Biochemist: Which surface of the target, a DUF86 domain-containing protein from Actinomycetes, does this nanobody cover?

The target sequence is MRTDAELAREALAHLDILRAHLDRGDYSDVLISDAVNMRLAAAIEVIERTSDDFRERAFGDRWKDIWSTRNRIAHGYAAVDGTILRATIENDLPAFESALRILLT

The starting nanobody is EVQLVESGGGLVQAGGSLRLSCAASGFIFSLSPMGWYRQAPGKQRVVVASIDYRGSTNYPDSVKGRFTISRDNAKNTVYLQMNSLKPEDTAVYYCAKRRYRDGEPLHWGQGTQVTVSS

Predicted starting complex, target first:
């Protein structure tokens, strides 16, 4: 049984790989964006397995929106406006990662 | 397409200050490590400041305490504040987007000339 801390570290590992994909090309390239989106979804799925208390402390009411992002990716909606997901990654991913790192200290 | 456009270079007397700007486009700026490099005539291009996506900075001893790199993710811009300039700081200064995995420069701007007169 993995602890909240172990799950948070796994999610952060997915985000590391996400950033490494962006070394290889831009989000406008569908191969890059598919890889980035899958890592984002995987990170969120790992966090869904943490305790309710961990998610409340990390994200509060924002967890619903974070989970909604994962659902958009997981439903295979290839016509999802890449502009919306790009903006989410650009504007919200740093805060998502920071919230996890703060709780791991 | 990655574009990096430097500005703010020029002629300044020793002891003076300049602020360089680098406007970035064509990539997700907020997730990208960035750097400032310089190249004096006949020399290799060397790093003078780096900043990662979290805002952590690094400087070689030759400029530490005099140069400050910063970023503004809302404006997709990275800056280099250069204080207490010396003639040996004379060079073409380049902005670079760096690789996340190992920090090596991936894309370069065209450069801006900085000349420090004694």
């Amino acid at each position: 049984m993995r602890t909240d801390a172990e799950l948070a570290r796994e999610a952060l590992a997915h985000l590391d790989i996400l950033r490494a994909h962006l070394d290889r090309g831009d989000y406008s390239d569908v191969l890059i964006s598919d890889a980035v989106n899958m890592r984002l979804a995987a990170a969120i799925e790992v966090i869904e397995r943490t305790s309710d208390d961990f998610r409340e402390r990390a994200f509060g009411d924002r967890w619903k929106d974070i989970w909604s992002t994962r659902n958009r990716i997981a439903h295979g909606y290839a016509a999802v406006d890449g502009t919306i997901l790009r903006a989410t990654i650009e504007n919200d991913l740093p805060a998502f990662e920071s919230a996890l790192r703060i709780l791991l200290t | 397409e990655v574009q990096l456009v430097e500005s703010g270079g020029g002629l300044v007397q020793a002891g003076g200050s300049l602020r360089l700007s680098c406007a970035a486009s064509g990539f997700i700026f907020s997730l990208s490590p960035m750097g400032w490099y310089r190249q004096a005539p006949g020399k290799q291009r060397v790093v003078v400041a780096s900043i990662d996506y979290r805002g952590s900075t690094n400087y070689p001893d030759s400029v530490k305490g005099r140069f400050t790199i910063s970023r503004d993710n809302a404006k997709n811009t990275v800056y280099l504040q250069m204080n207490s300039l010396k003639p040996e700081d004379t060079a073409v200064y380049y902005c670079a987007k760096r690789r996340y995995r190992d920090g090596e420069p991936l894309h370069w701007g065209q450069g801006t000339q900085v000349t420090v007169s004694s």

Structural biologist: It covers a mostly helical patch where charged side chains lie among hydrophobic ones. All the structures and changes in binding we discuss are computed, not measured. Numbering runs sequentially along each chain, without an antibody scheme.

Biochemist: The binder's Tyr53, in CDR2, rests against target Arg19 and Glu97 and hydrogen-bonds to the glutamate. Assume Tyr53Phe is introduced. Is binding predicted to drop?

Structural biologist: Yes, it's predicted to drop. Phenylalanine still meets both residues, along with target Pro94, but the hydrogen bond is gone. That suggests this site needs a polar group as well as a ring.

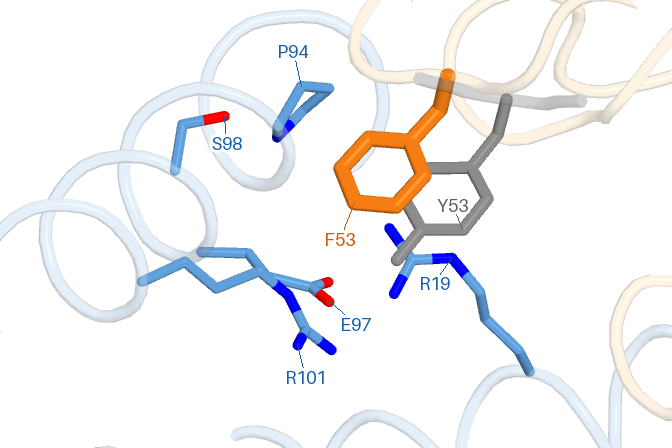
Tyr53Phe, with the old side chain gray, the new one orange, and target residues including Arg19, Pro94 and Glu97 blue. In every panel, a dashed line is a polar contact in that particular model; a bond that most other predictions lack is treated as absent in the text.

Biochemist: Phe27, in CDR1, only grazes target Asp26 and Arg86. Is Phe27Trp likely to harm binding?

Structural biologist: Yes, it's likely harmful. Tryptophan keeps those faint contacts and brushes target Glu90, which doesn't explain the loss. Perhaps the larger ring fits the loop less well.

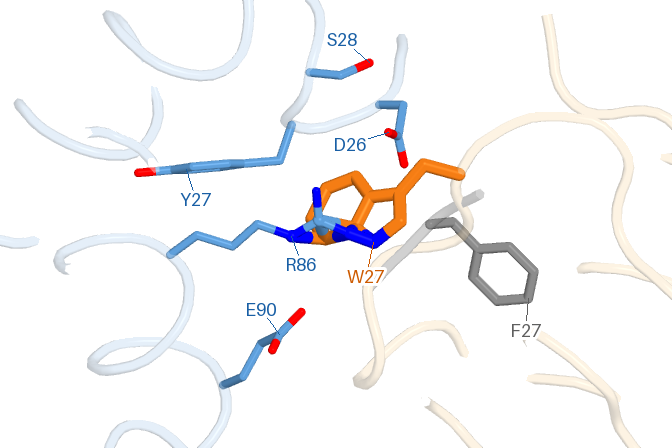
Phe27Trp beside target Asp26, Arg86 and Glu90.

Biochemist: The neighbouring Gly26 also just reaches target Asp26 and Arg86. Would you expect Gly26Tyr to destabilise the complex?

Structural biologist: Yes, the complex is likely destabilised. Tyrosine only skims target Asp26, so the loop may be accommodating a bulky ring with no useful packing in return.

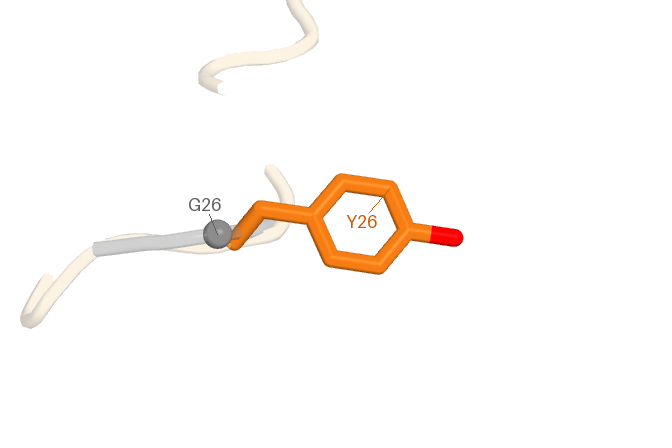
Gly26Tyr, with no target residue close enough to draw.

Biochemist: In CDR3, Arg98, Gly103 and Glu104 make no lasting contact with the target. Is the Arg98Glu/Gly103Asn/Glu104Arg mutant predicted to bind more strongly?

Structural biologist: No, it's predicted to be weaker, so the starting nanobody remains the parent sequence. Glu98 brushes target Asp23, and the other two still make no stable contact. The contacts offer no clear cause.

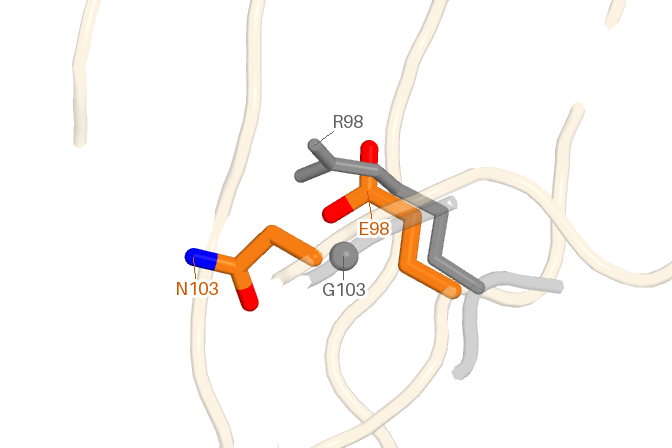
Arg98Glu and Gly103Asn, with no target residue close enough to draw.

Biochemist: Tyr100, in CDR3, lies against target Asp16 and Arg19. It hydrogen-bonds to Asp16 and, through its backbone, to target Asp23. With Tyr100Val, is binding predicted to drop?

Structural biologist: No, it's predicted to rise, and this becomes the parent sequence. Valine gives up Asp16 but keeps the backbone bond and nestles against target Arg19, Ala20 and Asp23. Binder Leu31 gains contact with target Arg19 and Leu22, and binder Tyr53 gains a hydrogen bond to Arg19. The smaller side chain may let the other loops settle more closely.

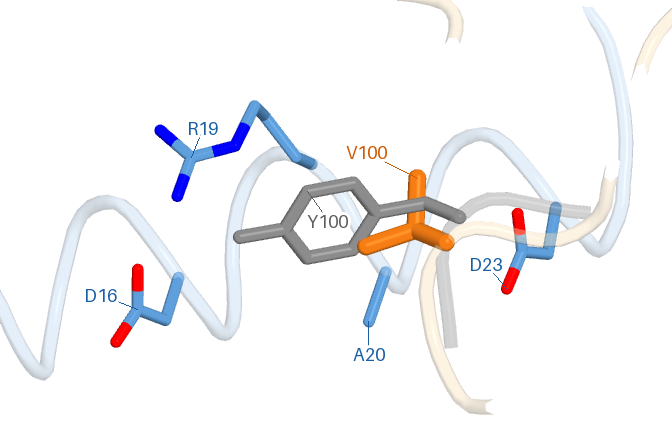
Tyr100Val beside target Asp16, Arg19, Ala20 and Asp23.

Biochemist: Binder Gly26 now grazes only the target's Asp26. Is Gly26Asp likely to be harmful?

Structural biologist: No, it's likely neutral, and it isn't kept. The aspartate lightly touches target Asp26 and Arg86, while binder Ile28 picks up target Leu22. The new charge is probably too peripheral to matter much.

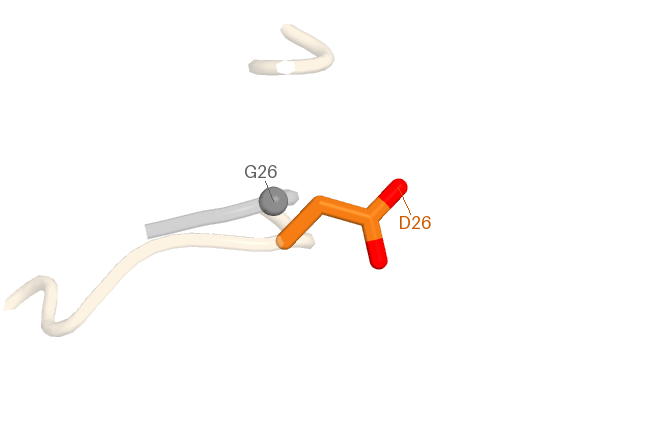
Gly26Asp, with no target residue close enough to draw.

Biochemist: Binder Val100 touches target Arg19, Ala20 and Asp23, and binder Leu106 also meets Asp23. The binder's Arg101 rests on Ala20, bonds through its backbone to Asp23 and sits near target Arg24. Would you expect Val100Tyr/Arg101Glu/Leu106Pro to destabilise the complex?

Structural biologist: Yes, it's likely destabilised. Tyr100 regains its bond to target Asp16, and Glu101 forms a salt bridge with Arg24 but lies near the negative Asp23. Pro106 loses hold of the target, binder Leu31 loses Arg19, and binder Tyr53 loses a hydrogen bond to the target's Arg101. The losses seem to outweigh the new bonds, though the blame can't be apportioned.

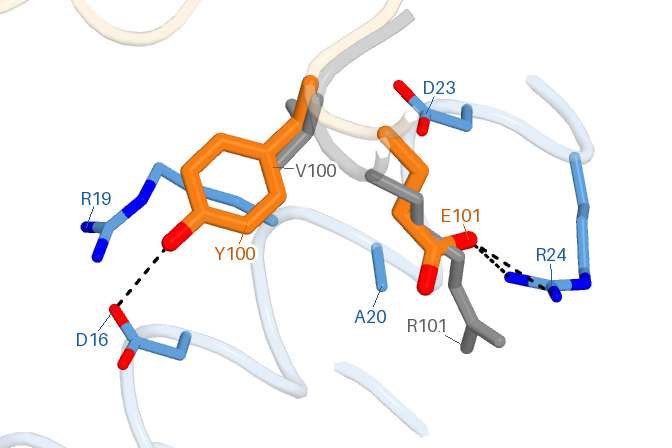
Val100Tyr and Arg101Glu beside target Asp16, Arg19, Ala20, Asp23 and Arg24.

Biochemist: Take Val100 alone, in its seat on target Arg19, Ala20 and Asp23. Is the Val100Lys mutant expected to bind more strongly?

Structural biologist: No, it's predicted to be far weaker, and the nanobody can't be placed reliably. A long, positive side chain plausibly suits neither the space nor the charge beside Arg19.

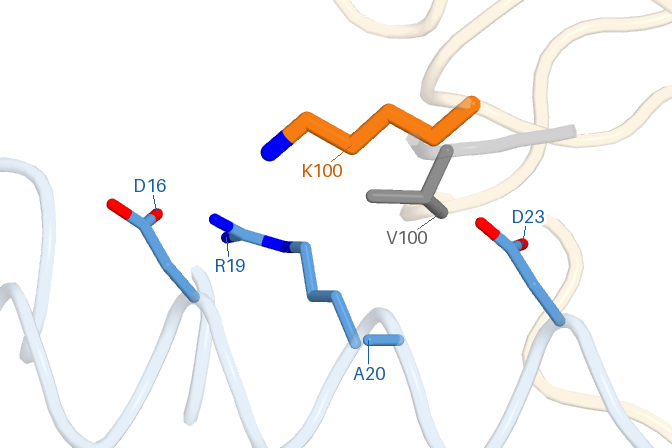
Val100Lys with target Asp16, Arg19, Ala20 and Asp23.

Biochemist: The binder's Arg101 contacts target Ala20 and Asp23, close to the like charge of target Arg24. Assume Arg101Leu is introduced. Is binding predicted to drop?

Structural biologist: Yes, it's predicted to drop. Leucine keeps the Ala20 contact and the backbone bond to Asp23 while removing the like-charge pairing, so the contacts don't account for it. This position may prefer a polar, positive side chain.

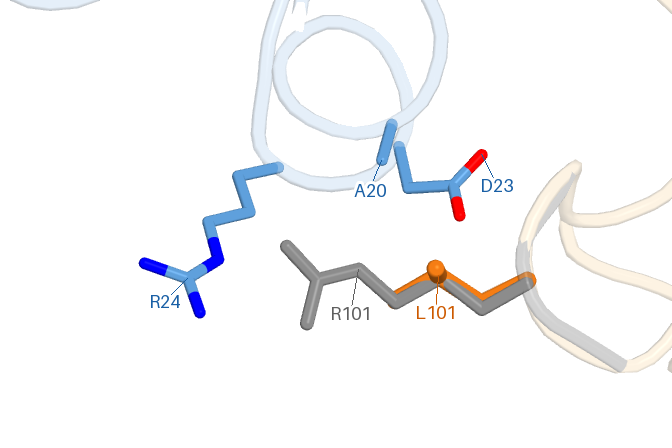
Arg101Leu beside target Ala20, Asp23 and Arg24.

Biochemist: Ser30, in CDR1, hydrogen-bonds to the backbone of target Glu90. Is Ser30Val likely to harm binding?

Structural biologist: No, it's likely beneficial, and it joins Val100 in the parent sequence. Valine trades that bond for packing against target Glu90 and Pro94, and binder Ile28 gains target Leu22. Covering the nonpolar proline ring is probably worth more than a hydrogen bond that water can also supply.

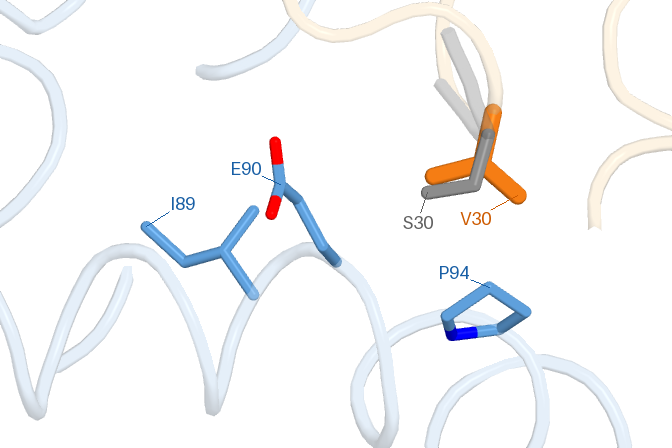
Ser30Val beside target Ile89, Glu90 and Pro94.

Biochemist: Arg99, in CDR3, leans on target Asp23. Would you expect Arg99Thr to destabilise the complex?

Structural biologist: Yes, it's likely destabilised. Threonine still touches Asp23, so contact alone isn't the explanation. Arginine's reach and positive charge may complement the aspartate better.

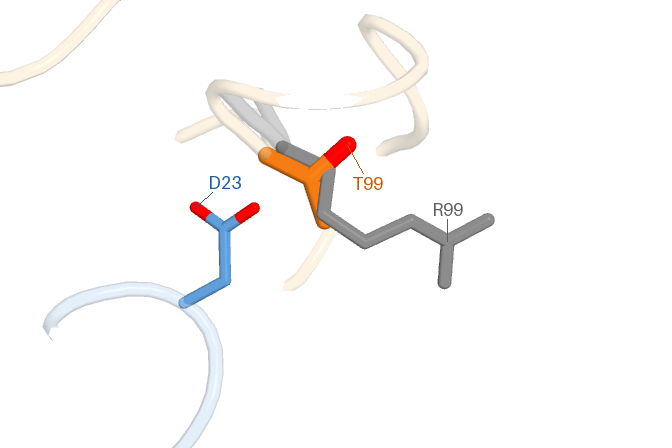
Arg99Thr beside target Asp23.

Biochemist: Leu31, in CDR1, sits against target Arg19, Leu22 and Leu93. Binder Tyr53 hydrogen-bonds to target Arg19, Glu97 and Arg101, and binder Arg99 meets target Asp23. Is Leu31Glu/Tyr53Lys/Arg99Tyr predicted to be a stronger binder?

Structural biologist: No, it's predicted to be much weaker, with no trustworthy bound arrangement. Burying a carboxylate against leucines could be costly, but any of the three replacements may contribute.

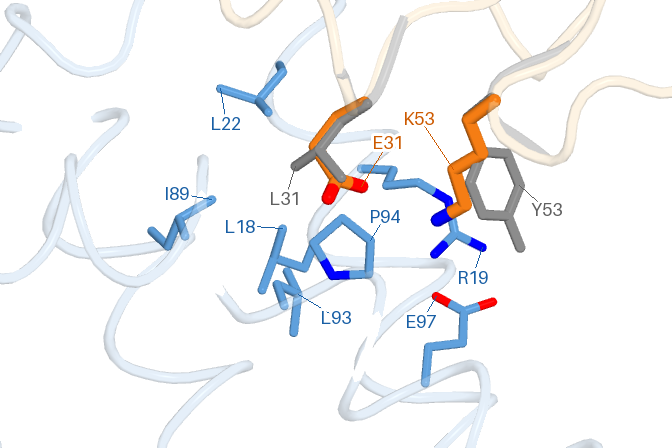
Leu31Glu and Tyr53Lys laid onto the parent's pose, with target Arg19, Leu22, Leu93 and Glu97.

Biochemist: Leu31 and Tyr53 have those same partners, and binder Arg101 contacts target Ala20 and Asp23. Assume Leu31Lys/Tyr53Arg/Arg101Lys is introduced. Is binding predicted to drop?

Structural biologist: Yes, it's predicted to drop sharply, and no convincing complex emerges. Charge at position 31 is again a suspect, as is an arginine facing target Arg19, but neither is isolated here.

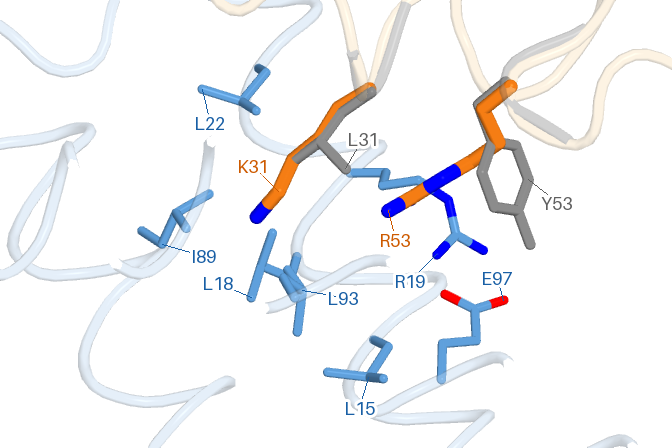
Tyr53Arg and Leu31Lys laid onto the parent's pose, with target Arg19, Leu22, Leu93 and Glu97.

Biochemist: Binder Val30 covers target Glu90 and Pro94, and Leu31 covers target Arg19, Leu22 and Leu93. Arg54, in CDR2, lies against the target's Arg101 despite their like charges. Is Val30Phe/Leu31Glu/Arg54Ala likely to be harmful?

Structural biologist: Yes, likely very harmful, and the placement is too uncertain to read contacts from. Any relief from removing Arg54's charge may be overwhelmed by bulk at position 30 or charge at 31.

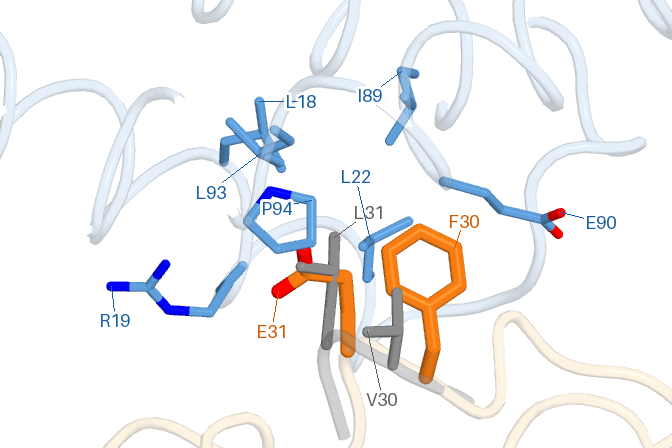
Leu31Glu and Val30Phe with target Arg19, Leu22, Glu90, Leu93 and Pro94.

Biochemist: Binder Gly26 still skims target Asp26. With Val30 now present, would you expect Gly26Asp to destabilise the complex?

Structural biologist: No, stability likely stays about the same, and the parent sequence keeps glycine. Aspartate again makes only glancing contact with target Asp26 and Arg86.

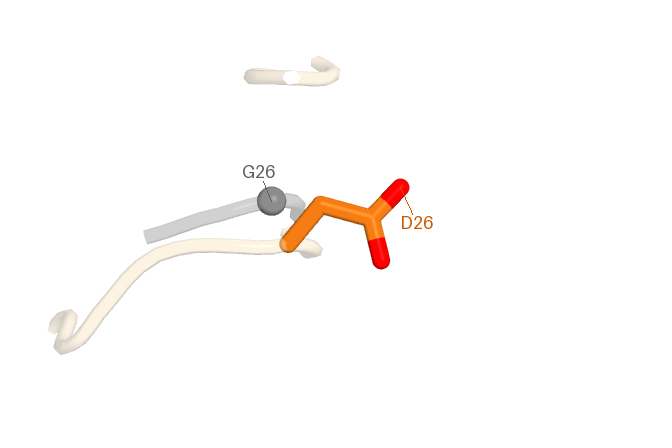
Gly26Asp, with no target residue near enough to show.

Biochemist: Suppose that replacement comes with changes to binder Tyr53, bonded to target Arg19, Glu97 and Arg101, and to binder Arg101, on target Ala20 and Asp23. Is Gly26Asp/Tyr53His/Arg101Lys predicted to bind more strongly?

Structural biologist: Yes, it's predicted to be stronger, and all three enter the parent sequence. His53 keeps the packing and hydrogen bonds with Arg19 and Glu97, though not the bond to target Arg101. Lys101 keeps the backbone bond to Asp23 but leaves Ala20, binder Asp26 stays peripheral, and binder Leu31 gains target Ile89. A compact polar ring may fit well between Arg19 and Glu97, but no single replacement can take the credit.

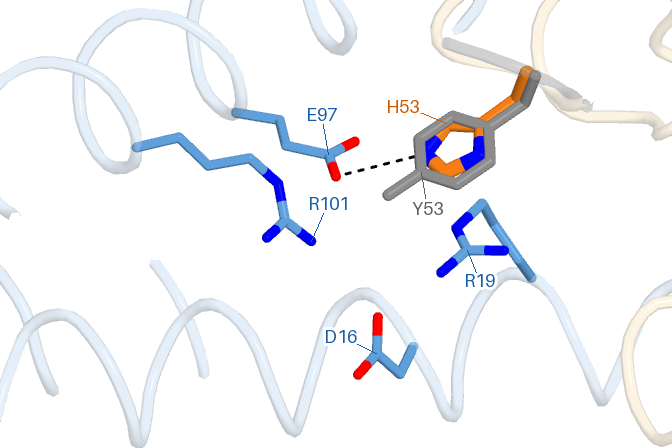
Tyr53His beside target Asp16, Arg19, Glu97 and Arg101.

Biochemist: Binder Phe27 brushes target Asp26, Arg86 and Glu90. Its neighbour Ile28 fits against target Leu22, Tyr27, Arg86, Ile89 and Glu90, and binder Arg99 rests on target Asp23. With Phe27Leu/Ile28Val/Arg99Pro, is binding predicted to drop?

Structural biologist: Yes, it's predicted to drop steeply. Leu27 keeps the faint contacts, but Val28 retains only Leu22, and Pro99 hardly reaches Asp23. Binder Leu31 loses Ile89, and binder Leu106 loses Asp23. A shorter side chain at 28 and a constrained backbone at 99 may both loosen the fit.

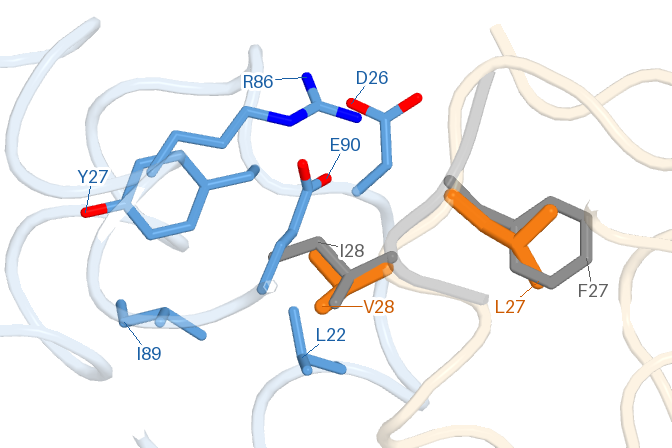
Ile28Val and Phe27Leu beside target Leu22, Tyr27, Arg86, Ile89 and Glu90.

Biochemist: Take Phe27 alone, with its light touch on target Asp26, Arg86 and Glu90. Is Phe27Tyr likely to be harmful?

Structural biologist: Yes, likely very harmful. Tyrosine makes the same light contacts, while binder His53 loses its packing against target Glu97. That hardly explains so large an effect, though phenylalanine may help shape CDR1 in a way the hydroxyl disturbs.

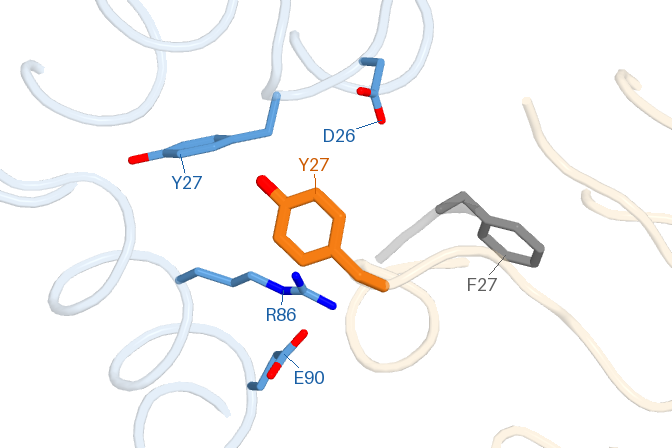
Phe27Tyr, with the old binder laid onto the new pose, beside target Asp26, Tyr27, Arg86 and Glu90.

Biochemist: Binder Arg99 still lies against target Asp23. Would you expect Arg99Asn to destabilise the complex?

Structural biologist: Yes, it's likely destabilised severely. Asparagine still meets Asp23, and binder Lys101 gains target Ala20, so the contacts don't reveal why. As with threonine, losing a long, positive side chain near the aspartate is a plausible cause.

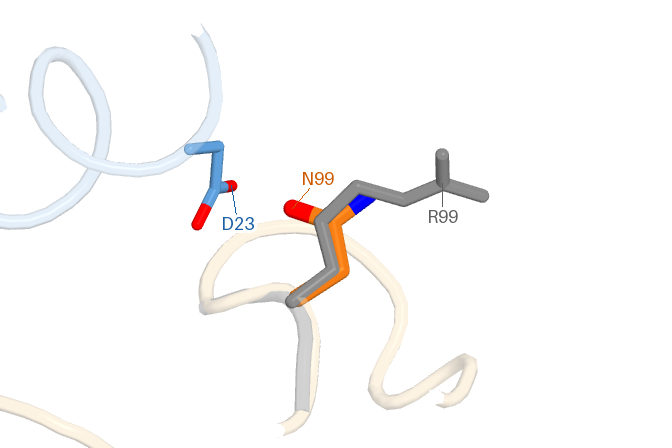
Arg99Asn beside target Asp23.

Biochemist: Which design comes out best overall?

Structural biologist: The one carrying Gly26Asp/Ser30Val/Tyr53His/Tyr100Val/Arg101Lys. It's predicted to bind far better than the starting nanobody, and its interface is modelled with confidence.

Its sequence is EVQLVESGGGLVQAGGSLRLSCAASDFIFVLSPMGWYRQAPGKQRVVVASIDHRGSTNYPDSVKGRFTISRDNAKNTVYLQMNSLKPEDTAVYYCAKRRVKDGEPLHWGQGTQVTVSS

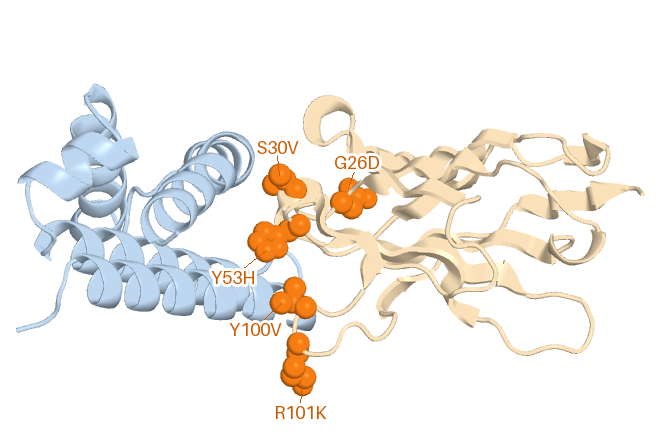
The whole final complex, with the target pale blue, the binder pale orange, and side chains that differ from the start as orange spheres.

Biochemist: So what does this target want from a binder?

Structural biologist: In CDR1, the predictions favor aliphatic side chains, with Ile28, Val30 and Leu31 together covering target Leu22, Ile89, Leu93 and Pro94. At binder position 53 they favor a ring that can hydrogen-bond to target Arg19 and Glu97. CDR3 gathers around target Asp23, with arginine at 99, a compact valine at 100, leucine at 106 and backbone hydrogen bonds from 100 and 101. Arginine or lysine seems to suit 101.

They disfavor lysine or tyrosine at 100, phenylalanine at 53, leucine at 101, tyrosine at 26 and shorter, neutral side chains at 99. Charge at 31 also looks worth avoiding, although that evidence comes only from combined replacements. And they favor keeping the binder's Phe27, however little of the target it touches.